# An antibody Fv against a Corynebacterium flavodoxin domain

Target, a flavodoxin domain-containing protein from Corynebacterium: MKSVIITESYFGNTATIAEELAAGLTDAGAEATVLTAEDALNGPGSSADLVILAAPTHNMGLPTEKTRAQATEKGAGRGSGAGVREWIDAASGSDARIIAVSTTTGGFMAGSAAKAAVKALKKKGVTADRGEDFTVTDVPGPLAEGEKERARAWARTLL

Starting Fv, heavy chain (HC) and light chain (LC): VH: EVQLQQSGAELVKPGASVKLSCKASGYTLTNLKVYWVKQRPGQGPEWIGEIDTADDDTKFNEKFKSKATLTVDKSSSTAYIQLSSLTSEDSAVYYCSSVRYSFYLGRLYYYWGQGTTLTVSS VL: DVVMTQTPKFLLVSAGDRVTITCKASQSVDYYVAWYQQKPGQSPKLLIYYASRRYTGVPDRFTGSGYGTDFTFTISAVQAEDLAVYFCQQGKSYPLTFGGGTKLEIK

A model of the two together, with the target as the first chain:
């Protein structure tokens, strides 16, 4: 089983979740590779049986060029560039199972980048499932206690 | 000036339906959630449900799922609740609210309408 | 459904007094609790969200704390304008649910 986690992260929280998901898939016997969305778009294509999209929630949905630039202004590592939104824009029909996950502040006030990703893929005729949302306690983080463990455990169930 | 303005009071007969409106001024109802709340005199509010304006997805309190329909007209920045098969138990003040968390500012935008009084009189 | 048990139901206090209101959730709601003030004839106004964060423009005398099932809302020095009903709301689990409210009166 070959899997890829395609991630976009500005404060490290979503990248950490992506690493835990890869570890959980490896625990379950899969090959798991973590790529940034930018690297996935710029690199050679690859076939995978499972694709996990992992993105932080900006406002109510996926990061945009504007919100990526705002993250850089607030001290995030890399600024604007291609992300999960752009990966979805380039997506075409595929036999791969696609699951979207996100990081979010959670609760009734928060949106979900995972929900937005599934909707965007559906508009392109690409089937995807909404996976889990993982909680950050504030915009720069950290991840809420137990969320790393929850991500790894959840990933073990995907195979 | 940012605000939610709700439609005026309604007096209706049992068995009828009514559609209440909630119009945003000073902002648009895009990429946010609109909530609806029922409040009877002397009681705490009850959450009816929500609509996500990005995709019109709705969630309901099961108590209201067959009673209420939620919609948004994005071109007019107006949210609606339609209440059907009205009874005296539906007499209450109905509030809309909108909520969005701004990533850039790390700031919550949470507005409430002034409420619409619905009276169902036999 | 998550039940929010709010106490006390009623408070009569003097200006300057410290007020404490509690909400207990029937199951954990982490920090997803909001506190509202509702004056007679008005819509609810948000004071506190995420258990302890003050909404924009809310005076420092209003504070909140808690995690899990036990939540506390405090007014450090009550003013005459604080006459209202106060209620909590959990926002973790659907349906969203409110406490029964605390009516605050000033002598």
């Amino acid at each position: 089983m070959k899997s890829v986690i395609i991630t976009e992260s500005y404060f490290g929280n979503t990248a950490t979740i992506a690493e835990e998901l890869a570890a959980g898939l490896t625990d379950a016997g899969a090959e798991a590779t973590v790529l940034t969305a930018e690297d996935a778009l710029n690199g050679p294509g690859s076939s995978a049986d499972l694709v996990i999209l992992a993105a932080p929630t900006h406002n109510m949905g996926l990061p945009t060029e504007k919100t990526r630039a705002q993250a850089t202004e607030k001290g995030a590592g890399r600024g604007s560039g291609a992300g999960v939104r752009e990966w979805i824009d380039a997506a075409s029909g595929s036999d791969a199972r696609i699951i979207a996950v996100s990081t979010t502040t959670g609760g009734f006030m928060a949106g979900s980048a995972a929900k937005a990703a599934v909707k965007a893929l559906k508009k392109k005729g690409v089937t995807a499932d909404r996976g889990e949302d993982f909680t950050v306690t504030d915009v720069p983080g950290p991840l809420a206690e137990g969320e790393k463990e929850r991500a790894r455990a959840w990933a073990r169930t995907l195979l | 000036e940012v605000q939610l303005q709700q439609s005026g009071a309604e007096l209706v007969k049992p068995g009828a339906s009514v559609k209440l409106s909630c119009k945003a001024s000073g902002y648009t109802l895009t990429n946010l959630k609109v909530y609806w709340v029922k409040q009877r005199p002397g009681q705490g509010p009850e959450w009816i449900g929500e609509i996500d304006t990005a995709d019109d997805d709705t969630k309901f309190n099961e108590k209201f799922k067959s009673k209420a329909t939620l919609t948004v007209d994005k071109s007019s920045s107006t949210a609606y609740i339609q209440l059907s098969s009205l009874t005296s138990e539906d007499s209450a003040v109905y509030y809309c609210s909108s909520v969005r968390y701004s990533f850039y500012l790390g700031r919550l935008y949470y507005y409430w309408g002034q409420g619409t009084t619905l009276t169902v009189s036999s | 459904d998550v039940v929010m048990t709010q106490t006390p139901k009623f408070l009569l206090v003097s200006a300057g007094d410290r007020v404490t209101i509690t909400c207990k959730a029937s199951q954990s709601v982490d920090y997803y609790v909001a506190w509202y003030q509702q004056k007679p004839g008005q819509s609810p106004k948000l004071l506190i969200y995420y258990a302890s964060r003050r909404y924009t423009g809310v005076p420092d005398r209003f504070t909140g704390s808690g995690y899990g099932t036990d939540f506390t809302f405090t007014i450090s020095a009550v003013q005459a304008e604080d006459l209202a009903v106060y209620f909590c709301q959990q926002g973790k689990s659907y349906p969203l649910t409110f406490g029964g409210g605390t009516k605050l009166e000033i002598k």

The site centres on the target's T105–A110 loop, whose F108 and M109 sit between HC and LC. CDR-H3 reaches the H58–M60 loop and the helix carrying Q70 and K74, while CDR-H2 faces K115 and K119 on another helix.

All structures and binding effects here are computed guesses, not measurements. Numbering is sequential along each chain, and residues without HC or LC belong to the target. Each variant is made from, and compared with, the best design so far, called the parent.

## Around F108 and M109

HC L105E/Y110E with LC G91L/S93N has a strongly negative predicted binding outlook. In the parent, HC Y110 lies against F108 and M109, and LC G91 makes a backbone hydrogen bond with F108. HC L105 only grazes K74, and LC S93 has no stable contact. The variant cannot be placed reliably. A carboxylate against hydrophobic side chains is a plausible culprit, but nothing isolates it.

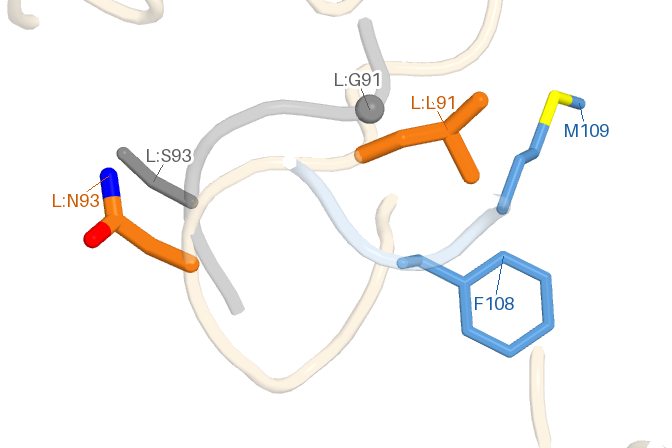
LC G91L/S93N near F108 and M109, with old side chains gray, new ones orange and target residues blue. Only one of the repeated predictions is pictured each time, with dashes for its possible hydrogen bonds; the text counts only contacts that most of the models share.

With HC Y35W/A54Y/S102T and LC Y32V, affinity probably sinks far below the parent's, and no trustworthy complex emerges. HC Y35 normally touches F108 and hydrogen-bonds to its backbone, while LC Y32 covers G106 and G107. Tryptophan lacks the hydroxyl, and valine may be too short to cover that flat glycine stretch. HC A54 and S102 have little or no contact to lose.

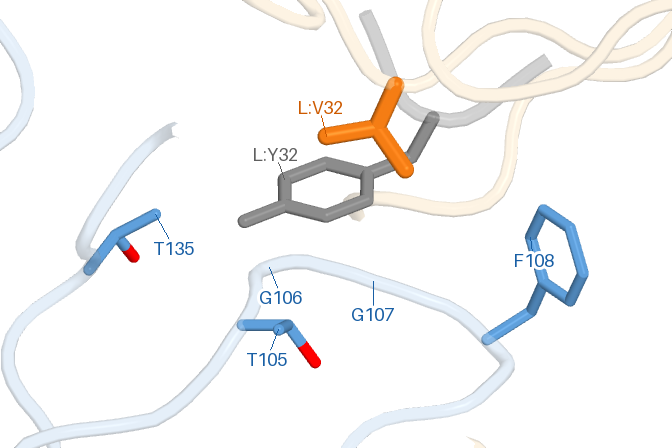
LC Y32V beside T105, G106, G107, F108 and T135.

## CDR-H3 and the K74 helix

For HC N31S/L32Y/Y104R with LC G91S, predicted binding strength shrinks sharply. HC N31 and L32 merely brush M60, but HC Y104 rests on Q70 and its backbone hydrogen-bonds to K74. The binding mode becomes uncertain. Arginine may be unwelcome beside that lysine, though the other mutations could contribute.

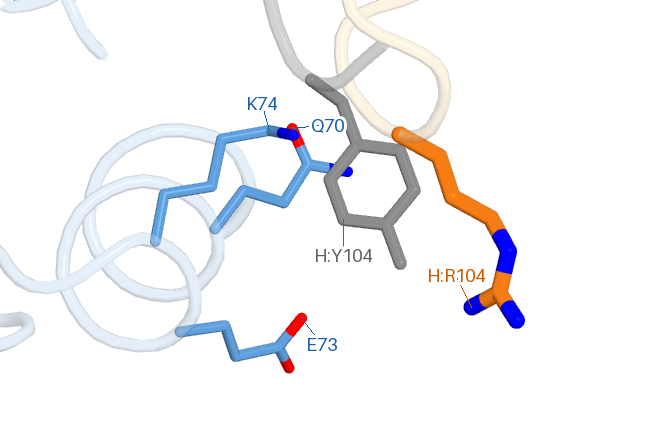
HC Y104R overlaid on the parent's pose, with Q70, E73 and K74.

HC Y104R/Y110R is a large predicted loss for binding, again without a dependable pose. The rings lying on Q70 and on F108/M109 both become flexible cations. Losing aromatic packing seems a reasonable explanation, but the two sites cannot be separated.

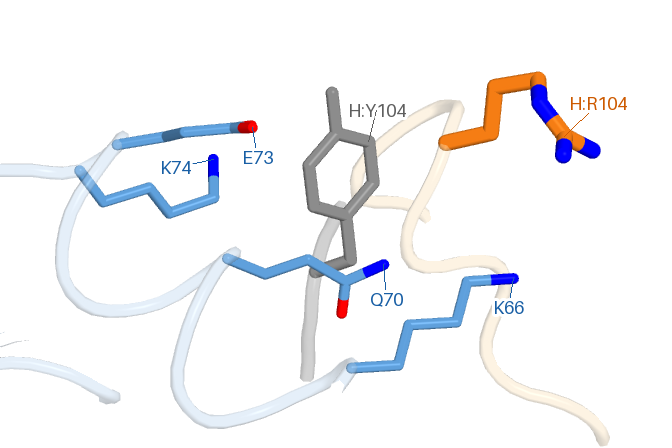
HC Y104R overlaid on the parent's pose, with K66, Q70, E73 and K74.

## CDR-H2 and the surrounding loops

The modelled outlook for HC D55Y/Y110L with LC Y49F/Y50A is negative. HC Y55 extends the aspartate's K119 contact, packing against K115, A116 and K119 and hydrogen-bonding to the M60 backbone. However, HC L110 lets go of F108, and both it and LC F49 now only skim M109. LC A50 gives up the tyrosine's hydrogen bonds to T105 and G106, and HC Y35 loses its bond to F108. The gains at the edge apparently cannot pay for a looser hold on the central loop.

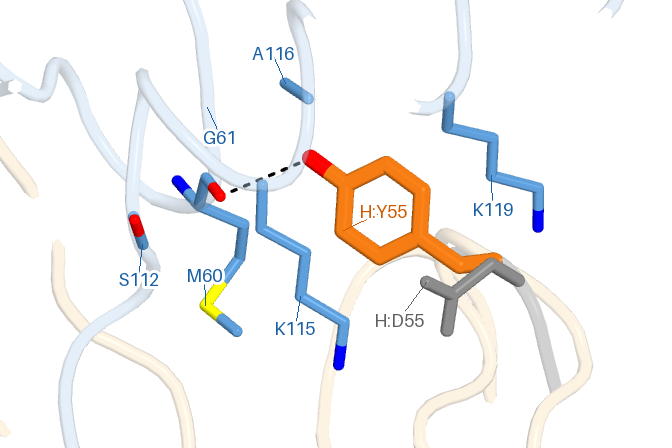
HC D55Y among M60, K115, A116 and K119.

The HC A54P/Y104K variant's affinity probably falls well below the parent's, with no reliable placement. Lysine, like arginine, replaces the ring on Q70 with a positive charge near K74. HC A54 has no lasting contact, but proline could distort CDR-H2, so either mutation may be responsible.

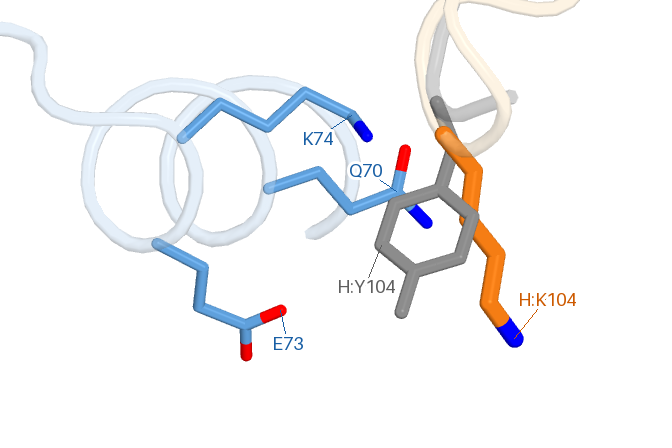
HC Y104K near Q70, E73 and K74.

For HC D52S/D55K, computed binding strength drops steeply, and the complex is poorly defined. Serine cannot keep the salt bridge from HC D52 to K115, and HC K55 puts a cation where aspartate meets K119. This lysine-bearing helix presumably prefers an acidic partner.

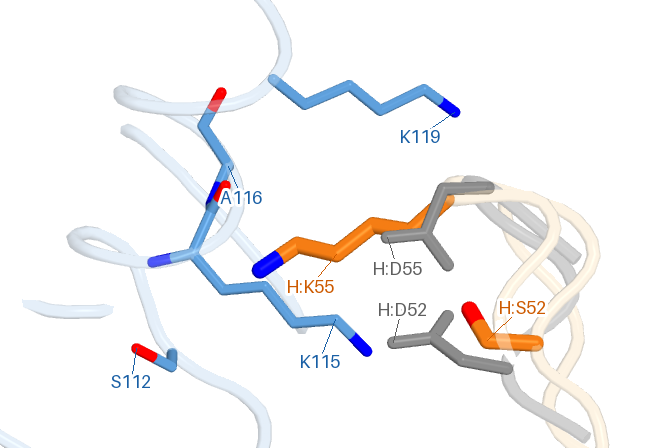
HC D52S/D55K overlaid on the parent's pose, with S112, K115, A116 and K119.

HC E50F is a predicted gain for binding and becomes the parent. Neither side chain touches the target consistently, so the contacts do not explain it. Replacing a possibly buried charge with a ring may stabilize the binding site.

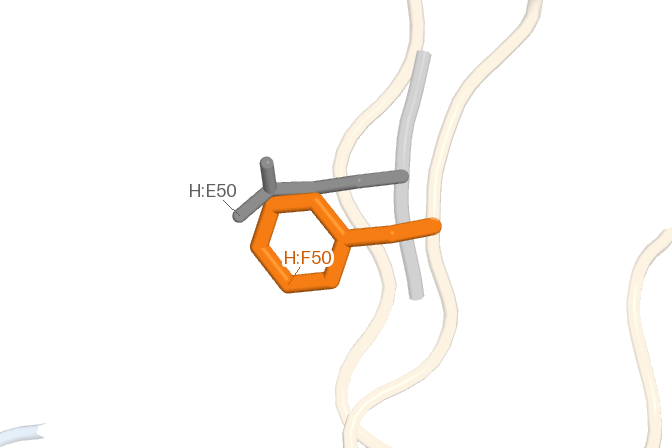
HC E50F, with no target residue close enough to draw.

For HC N31Q/D52A/D55R with LC L96W, the expected outlook is very poor. In this parent, HC D52 and D55 both form salt bridges with K115, LC L96 packs against F108, and HC N31 grazes N59 and M60. The variant finds no convincing pose. It again swaps acids for a neutral and a basic residue beside K115, and tryptophan may also crowd F108.

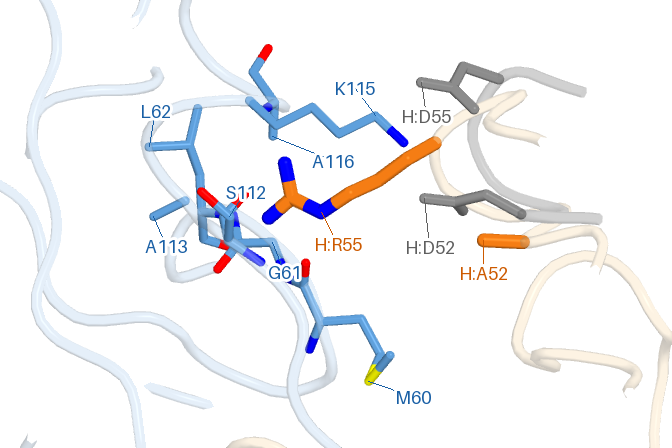
HC D52A/D55R overlaid on the parent's pose, near M60, S112, K115 and A116.

## The N59 loop and the F108 pocket

With HC R100Y/F103T, affinity probably rises above the parent's, and both mutations are kept. HC R100 has no regular contact, whereas tyrosine lies against N59 and M60 and hydrogen-bonds to N59. HC T103 gives up the phenylalanine's contacts with F11 and A71, but retains H58 and V139 and hydrogen-bonds to N59 through both backbone and side chain. Elsewhere, LC Y32 gains a bond to T135 and LC R53 loses its salt bridge with D138. A better polar fit around N59 may explain the gain, though neither mutation can take sole credit.

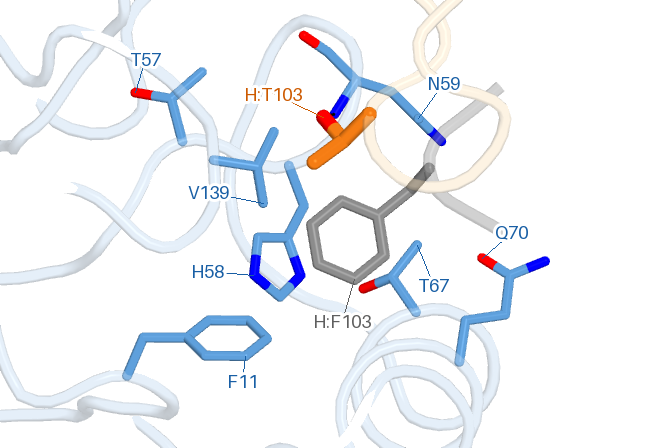
HC F103T among F11, H58, N59 and V139.

For HC D57G/Y100W/Y110G with LC G91D, predicted binding strength falls a long way, and the pose is unresolved. The glycines remove the salt bridge from HC D57 to K115 and the HC Y110 ring on F108 and M109. HC W100 lacks tyrosine's hydroxyl for N59, and LC D91 brings a charge next to F108. Any of these could hurt.

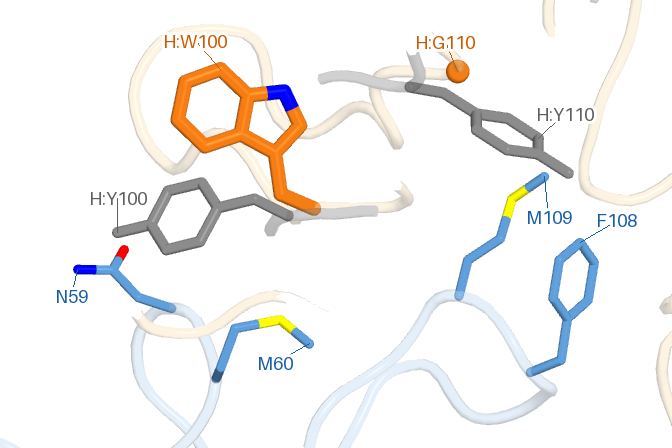
HC Y100W/Y110G overlaid on the parent's pose, with N59, M60, F108 and M109.

HC A54G with LC G91L is a major modelled loss for binding. LC L91 keeps the backbone bond to F108 and adds side-chain packing, while HC G54 just brushes K119. HC V99 gains contact with F108 and LC Y50 with M109, but HC K33 loses M60 and its bond to the F108 backbone, and HC Y110 slips off M109. The interface seems to shift, although these changes do not clearly account for so large a drop.

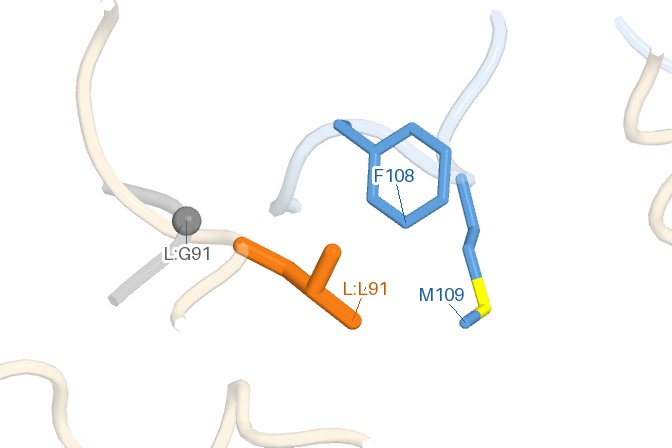
LC G91L beside F108 and M109.

The predicted outlook for HC S102N/L105E with LC G91L/S93N is positive, and this becomes the parent. LC L91 keeps its backbone bond and now packs against both F108 and M109. HC N102 only grazes N59, as serine does, and HC 105 and LC 93 stay clear of the target. HC K33 and F50 close in on F108 and HC Y104 reaches T67, while HC Y110 leaves F108 and the bonds from HC Y35 to F108 and LC Y32 to T135 disappear.

Leucine filling space around F108 is the most visible explanation, but it is never tested alone. Its success here casts suspicion on HC Y110E and A54G in the earlier variants containing it, although the backgrounds differ.

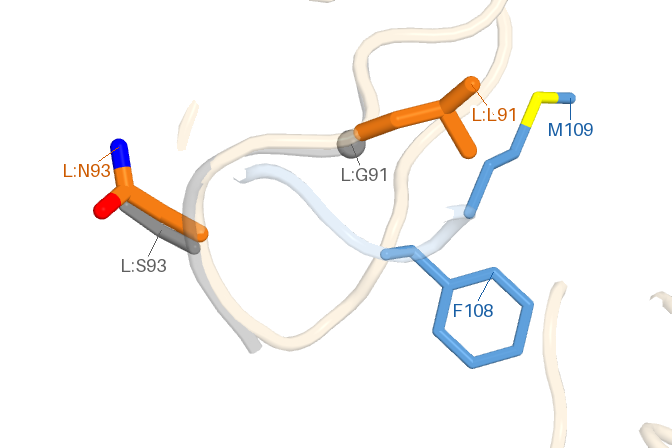
LC G91L/S93N beside F108 and M109.

With HC T103V, affinity probably ends up far below the parent's, and no credible pose remains. Valine is nearly threonine's shape but lacks the hydroxyl that bonds to the N59 backbone, which suggests that this bond matters. Phenylalanine manages without it in earlier parents, perhaps because its ring also reaches F11 and A71. Valine offers neither.

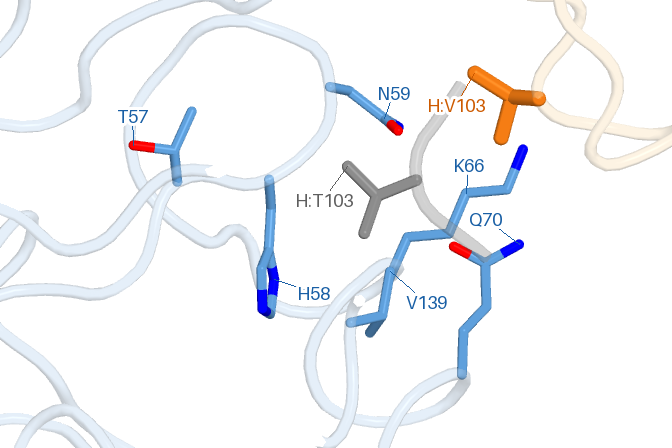
HC T103V overlaid on the parent's pose, with T57, H58, N59 and V139.

## What the target wants

The best design carries HC E50F/R100Y/S102N/F103T/L105E and LC G91L/S93N. It has a confidently modelled interface and is predicted to bind far better than the starting Fv.

Its sequence: VH: EVQLQQSGAELVKPGASVKLSCKASGYTLTNLKVYWVKQRPGQGPEWIGFIDTADDDTKFNEKFKSKATLTVDKSSSTAYIQLSSLTSEDSAVYYCSSVYYNTYEGRLYYYWGQGTTLTVSS VL: DVVMTQTPKFLLVSAGDRVTITCKASQSVDYYVAWYQQKPGQSPKLLIYYASRRYTGVPDRFTGSGYGTDFTFTISAVQAEDLAVYFCQQLKNYPLTFGGGTKLEIK

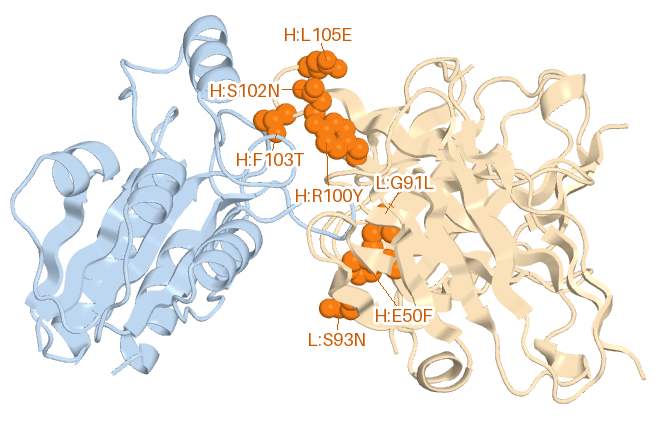
The whole final complex, target pale blue and binder pale orange, with side chains that differ from the start as orange spheres.

The predictions favor an aromatic and aliphatic enclosure for F108 and M109, built from HC Y35, F50, V99 and L108 and LC Y49, L91, Y94 and L96. HC K33 and LC Y31, Y32 and Y50 add hydrogen bonds to that loop's backbone. Around H58 and N59, they favor tyrosines at HC 100 and 104 and a small hydroxyl-bearing residue at HC 103. Facing K115, they favor aspartates at HC 52, 55 and 57.

They disfavor valine at HC 103, basic residues at HC 55 or 104, and charges next to F108. Every variant replacing HC A54 or Y110 also fares worse, so both are worth keeping. Only HC E50F and T103V are tested singly, and the other preferences are inferred from contacts and combined mutations.